# Mutating a minibinder against spermine/spermidine acetyltransferase

The target is spermine/spermidine acetyltransferase.

Target sequence: MKLRICEITIENRHEIANLKVTEEQHKFIESTVEDCLGDAETTYKKDAISVGLYDGDTPIGYAMYGWFEEEEKAVYLNQFVIDSACQGKGYAKPLLRLLMDHFKTEYNCKVMYLSIHPENKLAQKLYESIGFHLTGEIEDEWLHGKGFIMKRMLN

Starting binder sequence: LFKKGATLDVKPSRRKRAGLGKEYNSYMLRDEETGMFVLIYVKKDTEDVKEYIREKYPEYNLKIDL

Predicted structure:
């Protein structure tokens, strides 16, 4: 594996936008990668950053993130997607560790947050395995419904 | 979630999920008994935020200090 985080450019946008989730994941993820890219590019959503996730030159995933609370150096991971053809190959944990290192070095982030669908036990176990824990807090967002908030310190 | 009839203290919050931009304000609903929170987002152009929150969460006793 030669995992990389890459800026989204005119040259690579198309291959990132074409990444797919499975039908099972659509139960928990209502947005496509193309929708997420469009959201990040608008003036209303310019506070979110999109990146491509690569193994060498192969696009394998997508992440979108931004400040949850900047004074606390708290980053929020809005989206983390591995292409359906690349799932089950051991990419998830190494990519999340790469993202955490990226947040620490590029943005001086101290803490990372995300939310998961309450029924998505696989995602919960994944995030717990890399040091996230449920905070007991809930995010209730109109488009995505209720999410359980998870937290991890980055130091 | 909170139990039906729980009393929730509603306050503004600075925490907001990235990608919502300037279109939304954030509010924290805190259960006084358990200390659990719900973080909610309401569009800034909502005319009556208190009424909006009450209509969305009718099963709780809301203490709204905005």
């Amino acid at each position: 594996m030669k995992l990389r985080i890459c800026e989204i450019t005119i040259e690579n946008r198309h291959e990132i936008a074409n990444l797919k989730v499975t039908e099972e994941q659509h139960k928990f993820i209502e947005s496509t990668v193309e929708d997420c890219l469009g959201d990040a590019e608008t003036t209303y959503k310019k506070d979110a950053i999109s990146v491509g996730l690569y193994d060498g030159d192969t696009p394998i995933g997508y992440a979108m993130y931004g400040w949850f609370e900047e004074e606390e150096k708290a980053v929020y991971l809005n989206q983390f997607v591995i292409d359906s053809a690349c799932q089950g190959k051991g990419y998830a944990k190494p990519l999340l560790r790469l993202l955490m290192d990226h947040f620490k070095t590029e943005y001086n982030c101290k803490v990372m947050y995300l939310s998961i669908h309450p029924e998505n036990k696989l995602a919960q176990k994944l995030y717990e395995s890399i040091g996230f824990h449920l905070t007991g807090e809930i995010e209730d967002e109109w488009l995505h419904g209720k999410g359980f908030i998870m937290k991890r310190m980055l130091n | 979630l909170f139990k039906k009839g729980a009393t929730l203290d509603v306050k503004p919050s600075r925490r907001k999920r990235a990608g919502l931009g300037k279109e939304y304000n954030s509010y924290m609903l805190r259960d006084e008994e358990t200390g659990m929170f719900v973080l909610i987002y309401v569009k800034k152009d909502t005319e009556d935020v208190k009424e909006y929150i009450r209509e969305k969460y009718p099963e709780y006793n809301l203490k709204i200090d905005l």

All structures and outcomes here are computed, so predictions rather than experiments decide each comparison.

## Round 1: L39K and K56G

Problem: The starting binder is the baseline, the best design so far, and has no reliably predicted pose. What happens with L39K in its third strand and K56G in its helix?

Solution: The variant underperforms in silico and is dropped. Its pose is also uncertain, so contacts cannot explain why, though glycine may weaken the helix.

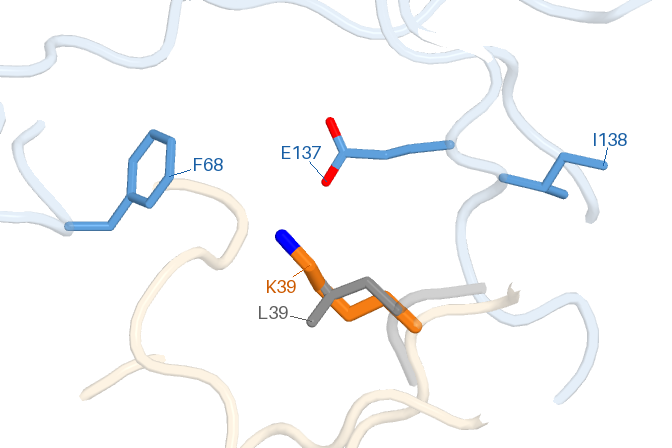
L39K near target F68, E137 and I138, with the old side chain gray, the new one orange and target residues blue. Each close-up shows one of several predicted models, with close polar atoms joined by dashes; a bond that most other predictions lack is treated as absent in the text.

## Round 2: V38G

Problem: Binder V38, in the third strand, has no established contacts. How does V38G fare?

Solution: It underperforms the baseline in silico, with the pose still unresolved. Valine suits strands far better than glycine does, so the strand may be less stable.

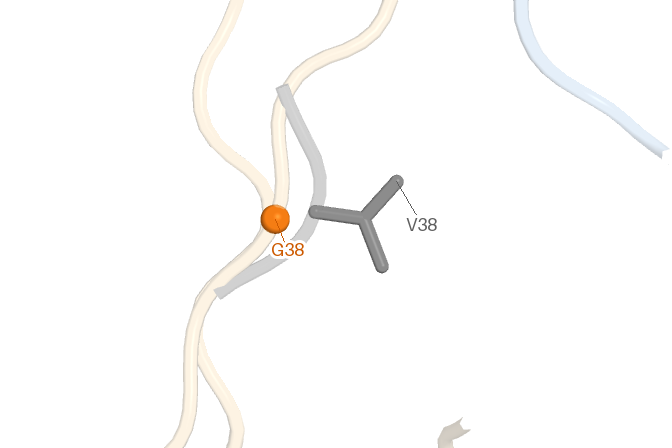
V38G, with the old binder laid onto the new pose and no target residue close enough to draw.

## Round 3: R17L and K22V

Problem: Binder loop residues R17 and K22 have no known partners. What if R17L and K22V make both hydrophobic?

Solution: In silico, the pair underperforms and is discarded. No dependable pose emerges to show whether either positive charge matters.

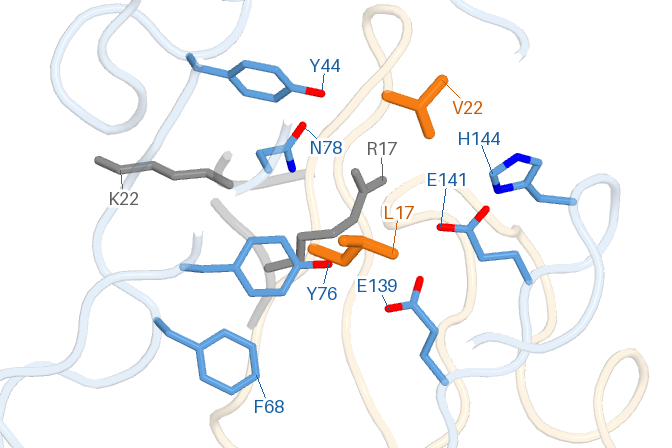
R17L and K22V, with target residues including Y44, F68, Y76 and E139.

## Round 4: G19P and M36R

Problem: G19P stiffens a binder loop, and M36R adds charge to the third strand. Neither original residue has established contacts. What results?

Solution: This variant underperforms in silico, leaving the starting binder as the baseline. Its placement is too uncertain to reveal a cause.

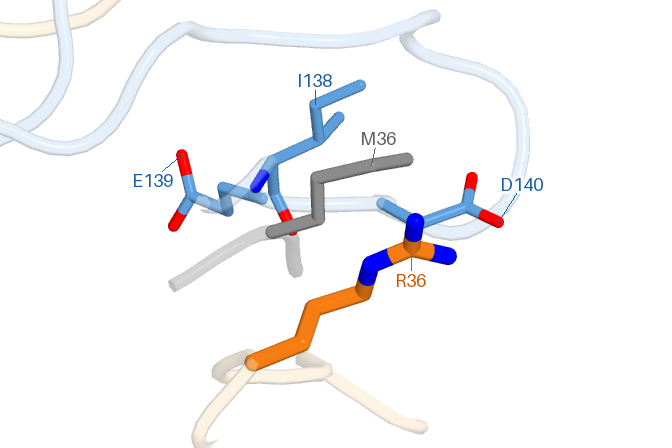
M36R near target I138, E139 and D140, with the old binder laid onto the new pose.

## Round 5: A18P and M28E

Problem: A18P stiffens the same binder loop, and M28E adds charge to the second strand. With neither old residue reliably placed, what do you expect?

Solution: The variant outperforms the baseline by a wide margin in silico, and both mutations carry forward. A credible pose appears, with binder P18 nestled against target A48, Y65, G66 and Y76 and its backbone hydrogen-bonded to target N78. Binder E28 makes no lasting contact. Proline plausibly shapes the loop to fit this partly aromatic patch, although its effect is not isolated.

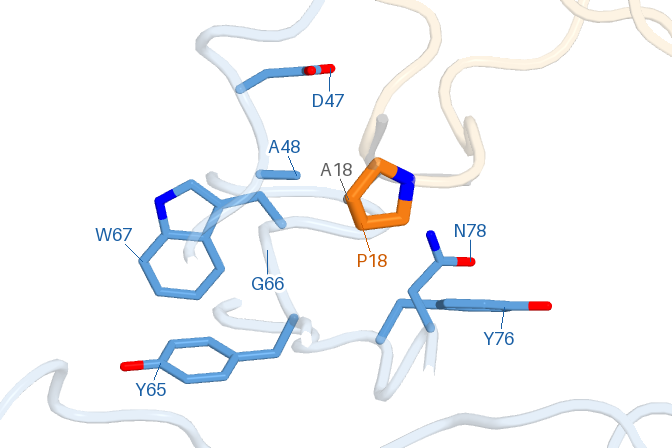
A18P with target residues including A48, Y65, G66, Y76 and N78.

## Round 6: E32R and F37I

Problem: Binder E32, in a loop, has no persistent target contact. F37, in the third strand, rests on target E137 and shares a backbone hydrogen bond with target I138. How do E32R and F37I compare?

Solution: Together they outperform the baseline in silico, and both are kept. I37 retains the backbone bond but leaves E137, while R32 finds no regular partner. The contacts do not explain the gain or assign it to either mutation.

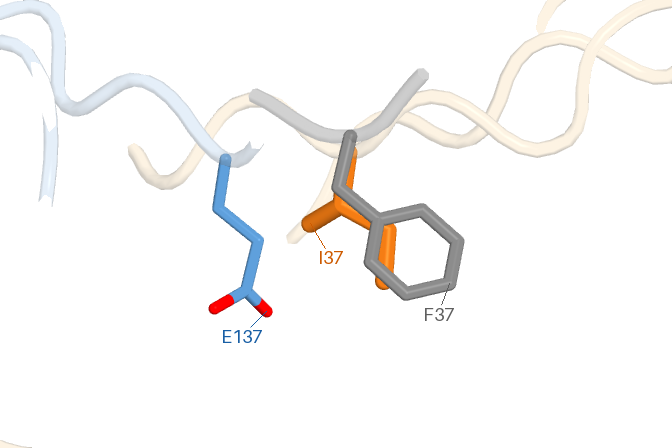
F37I beside target E137.

## Round 7: I37V and K56W

Problem: Binder I37 pairs its backbone with target I138, and helix residue K56 lies against target W142. What do I37V and K56W do?

Solution: They underperform heavily in silico and are dropped. V37 keeps the backbone bond, but W56 loses touch with W142. Elsewhere, binder K16, P18 and G19 lose contacts with target F68, Y65 and D47, respectively. Tryptophan may fit poorly where flexible lysine sat, though valine could contribute.

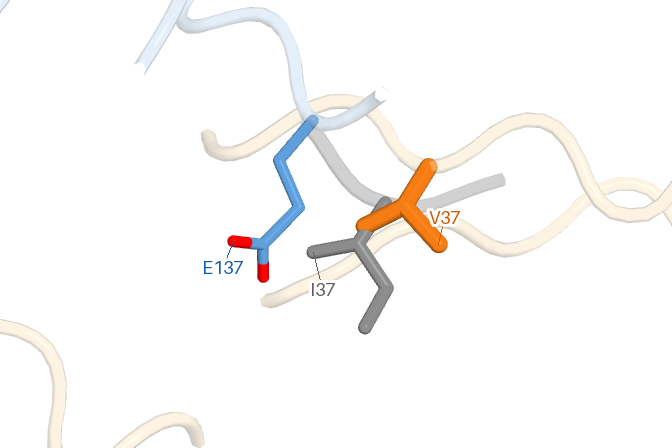
I37V beside target E137.

## Round 8: Y41V and Y57L

Problem: Binder strand residue Y41 hydrogen-bonds to target E139 and lies against E139 and E141. Binder loop residue Y57 hydrogen-bonds to target D140 and touches W142. What follows from Y41V and Y57L?

Solution: In silico, the variant falls far short, underperforming the baseline and losing its well-defined pose. Neither replacement has a ring or hydroxyl, which probably makes them poorer partners for this acidic stretch.

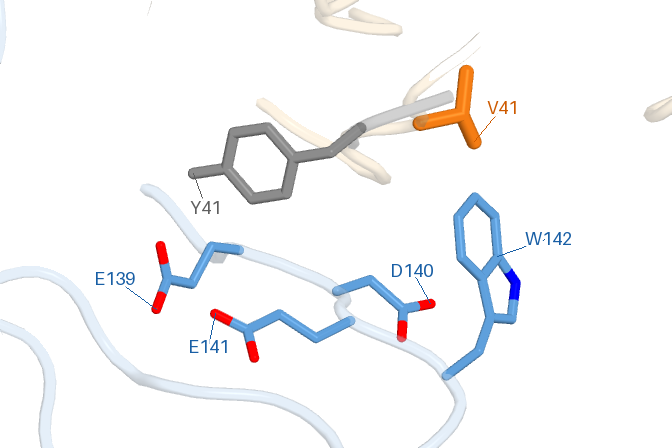
Y41V near target E139, D140, E141 and W142, with the variant laid onto the earlier design's pose.

## Round 9: R15Y and Y52F

Problem: Binder loop residue R15 contacts target F68 and E69 and forms a salt bridge with E137. Binder helix residue Y52 leans on target W142. How do R15Y and Y52F fare?

Solution: The baseline stays, as the pair underperforms in silico. Y15 still touches F68 and E69 but trades the salt bridge for a hydrogen bond to target E72. F52 stays on W142. Binder P18 exchanges target Y65 for W67, and binder L39 leaves target F68. The lost charge pairing is one plausible cause.

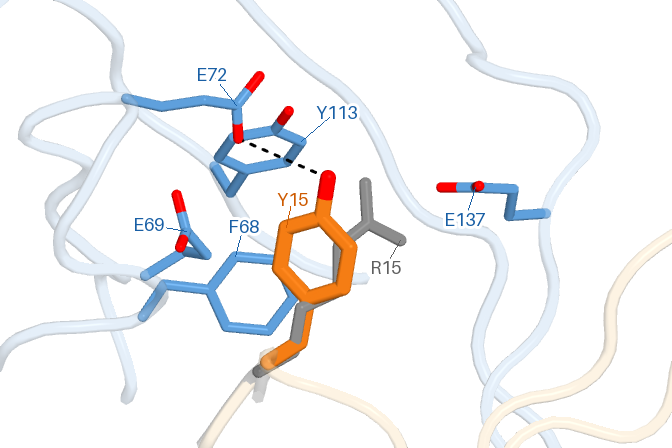
R15Y with target residues including F68, E69, E72 and E137.

## Round 10: G21E and Y57L

Problem: Binder loop residue G21 hydrogen-bonds through its backbone to target D47, while binder Y57 engages target D140 and W142. What is the effect of G21E with Y57L?

Solution: The combination underperforms by a large margin in silico and is set aside. E21 loses the backbone bond and brings negative charge close to D47. L57 keeps W142 but cannot hydrogen-bond through its side chain to D140, and binder P18 slips off target Y65. Either mutation could be responsible.

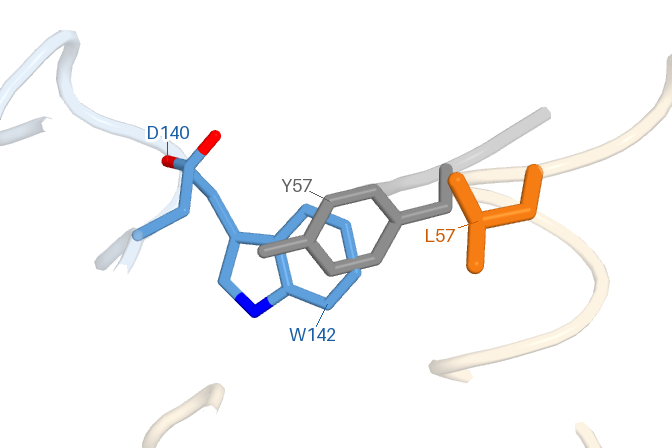
Y57L beside target D140 and W142.

## Round 11: I37L and I40M

Problem: In the binder's third strand, I37 bonds to the backbone of target I138 and I40 presses on target W142. What happens when I37L and I40M keep both hydrophobic?

Solution: The variant greatly underperforms in silico, and its pose becomes unreliable. Side-chain shape may therefore matter along this strand, though the two mutations cannot be separated.

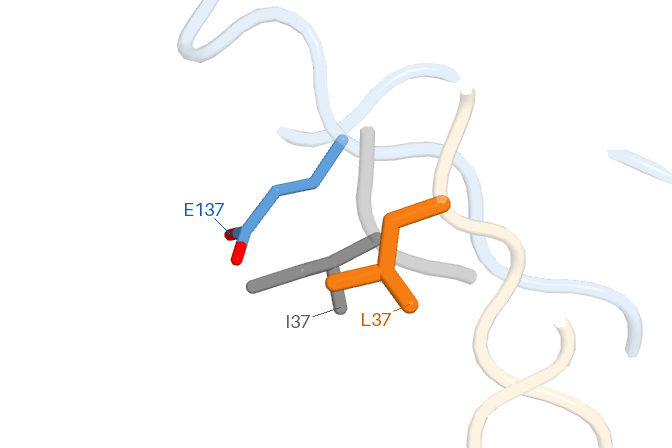
I37L beside target E137.

## Round 12: R15F and M36L

Problem: Binder R15 touches target F68 and E69 and pairs with E137, while binder M36 only grazes target G136 and I138. What do R15F and M36L bring?

Solution: They underperform in silico and are not kept. F15 moves onto target W67, Y76, Y113 and I149, while L36 stays peripheral. Binder K16 and I37 gain contacts with target W67 and E137, respectively, but K16 loses its backbone bond to target F68, and binder L39 and Y52 leave target F68 and W142. Both aromatic replacements at position 15 forfeit the salt bridge, suggesting that new packing does not compensate.

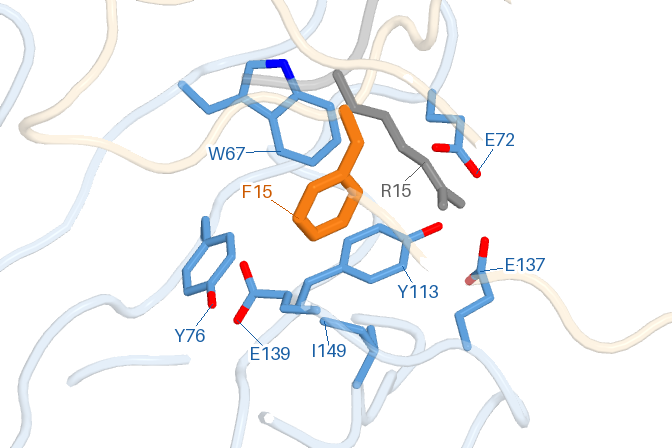
R15F with target residues including W67, Y76, Y113, E137 and I149.

## Round 13: K16E and K22L

Problem: Binder loop residues K16 and K22 form backbone hydrogen bonds with target F68 and Y44, respectively. How does the design respond to K16E and K22L?

Solution: It roughly matches the baseline in silico, and neither mutation is adopted. E16 keeps its backbone bond despite a like charge nearby on target D47. L22 swaps its bond for packing against target Y44, K46 and D47. These positions may be tolerant, or the effects may cancel.

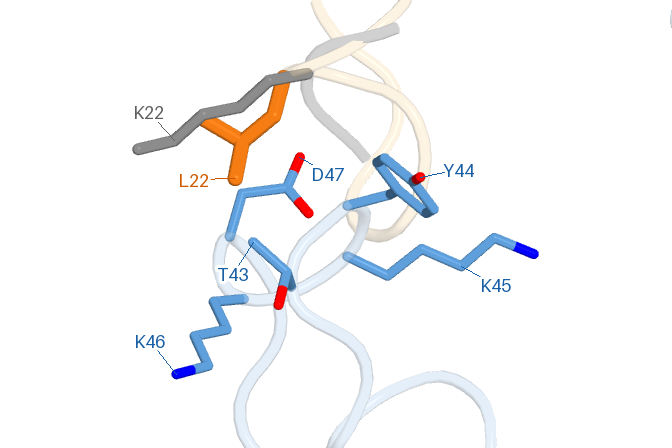
K22L with target residues including Y44, K46 and D47.

## Round 14: Y52N and Y57F

Problem: Binder Y52 and Y57 both touch target W142, and Y57 hydrogen-bonds to target D140. What comes of Y52N with Y57F?

Solution: The pair underperforms sharply in silico, with no trustworthy pose. Losing the ring at 52 or the hydroxyl at 57 could be the cause. Every variant lacking that hydroxyl fares much worse, but each also carries another mutation.

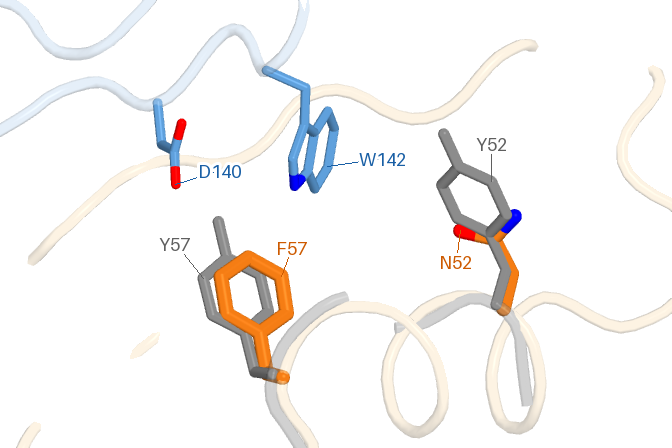
Y57F and Y52N near target D140 and W142, with the variant laid onto the earlier design's pose.

## Round 15: Y60E

Problem: Binder Y60 sits in a loop without sustained target contact. Does Y60E make a difference?

Solution: It outperforms in silico and joins the baseline. E60 does not engage the target either, but binder K56 now packs against target D140, forms a salt bridge with it and hydrogen-bonds to its backbone. The benefit is probably indirect, perhaps through repositioning the helix.

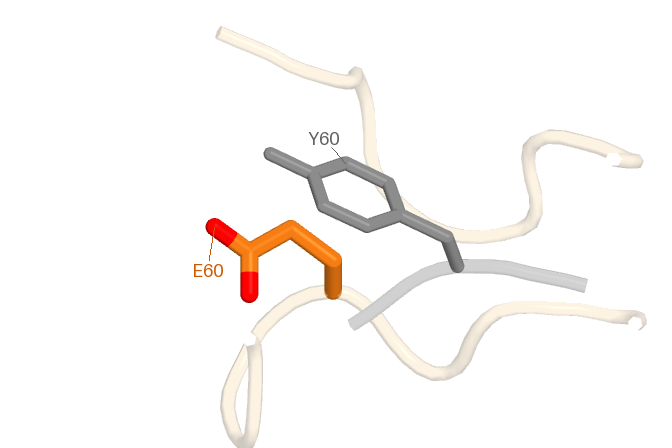
Y60E, with the old binder laid onto the new pose and no target residue close enough to draw.

## Round 16: P18E and V38A

Problem: Binder P18 sits against target A48, Y65, G66 and Y76 and hydrogen-bonds to N78. Binder V38 rests on target I138. How do P18E and V38A fare?

Solution: The variant underperforms severely in silico and is dropped. E18 leaves proline's patch and instead touches target M64 and N78. A38 stays on I138, and binder I37 gains contact with target E137. Binder K16, R17 and G19 lose hydrogen bonds to target F68, Y76 and D47, respectively. This suggests that proline organizes the loop, although V38A may share the blame.

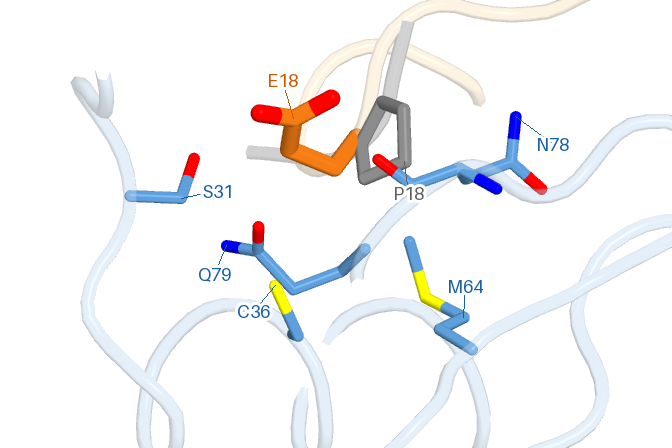
P18E with target residues including M64, N78 and Q79, with the old binder laid onto the new pose.

## The best design

The best design comes from round 15 and carries A18P, M28E, E32R, F37I and Y60E. It far outperforms the starting binder in silico, with a confidently predicted interface.

Final binder sequence: LFKKGATLDVKPSRRKRPGLGKEYNSYELRDRETGMIVLIYVKKDTEDVKEYIREKYPEENLKIDL

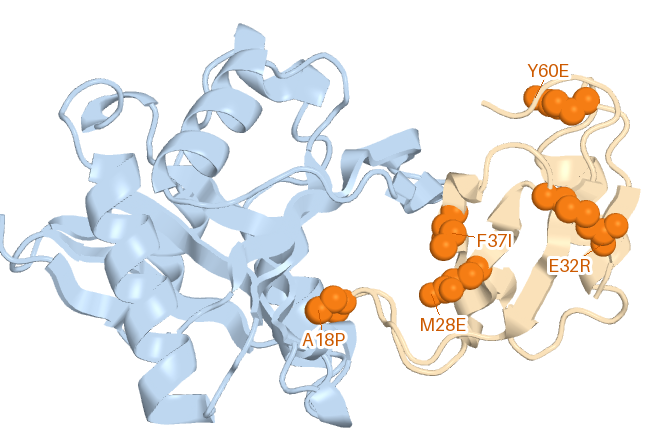
The whole final complex, with the target pale blue, the binder pale orange and side chains that differ from the start as orange spheres.

## What this target wants

The predictions favor a binder loop with proline at 18, fitted against target A48, Y65, G66 and Y76. Nearby binder arginines R14, R15 and R17 pair with target E71, E137 and E139, respectively, while binder K16 and G19 contribute backbone hydrogen bonds.

They also favor a strand whose I37 and L39 pair with the target backbone at I138 and D140. Hydrophobic binder V38 and L39 cover target I138 and F68, and binder Y41 hydrogen-bonds to target E139. Around target D140 and W142, the preferred binder residues are tyrosines at 52 and 57, offering rings and hydroxyls, and positively charged lysine at 56. Glutamate at 60 appears to help indirectly.

The models disfavor aromatics at binder position 15, glutamate at 18 or 21, glycine at 38, replacing the interface tyrosines or K56, and even conservative changes to I37 or I40. Most of these warnings come from paired mutations, so they are inferences about individual positions.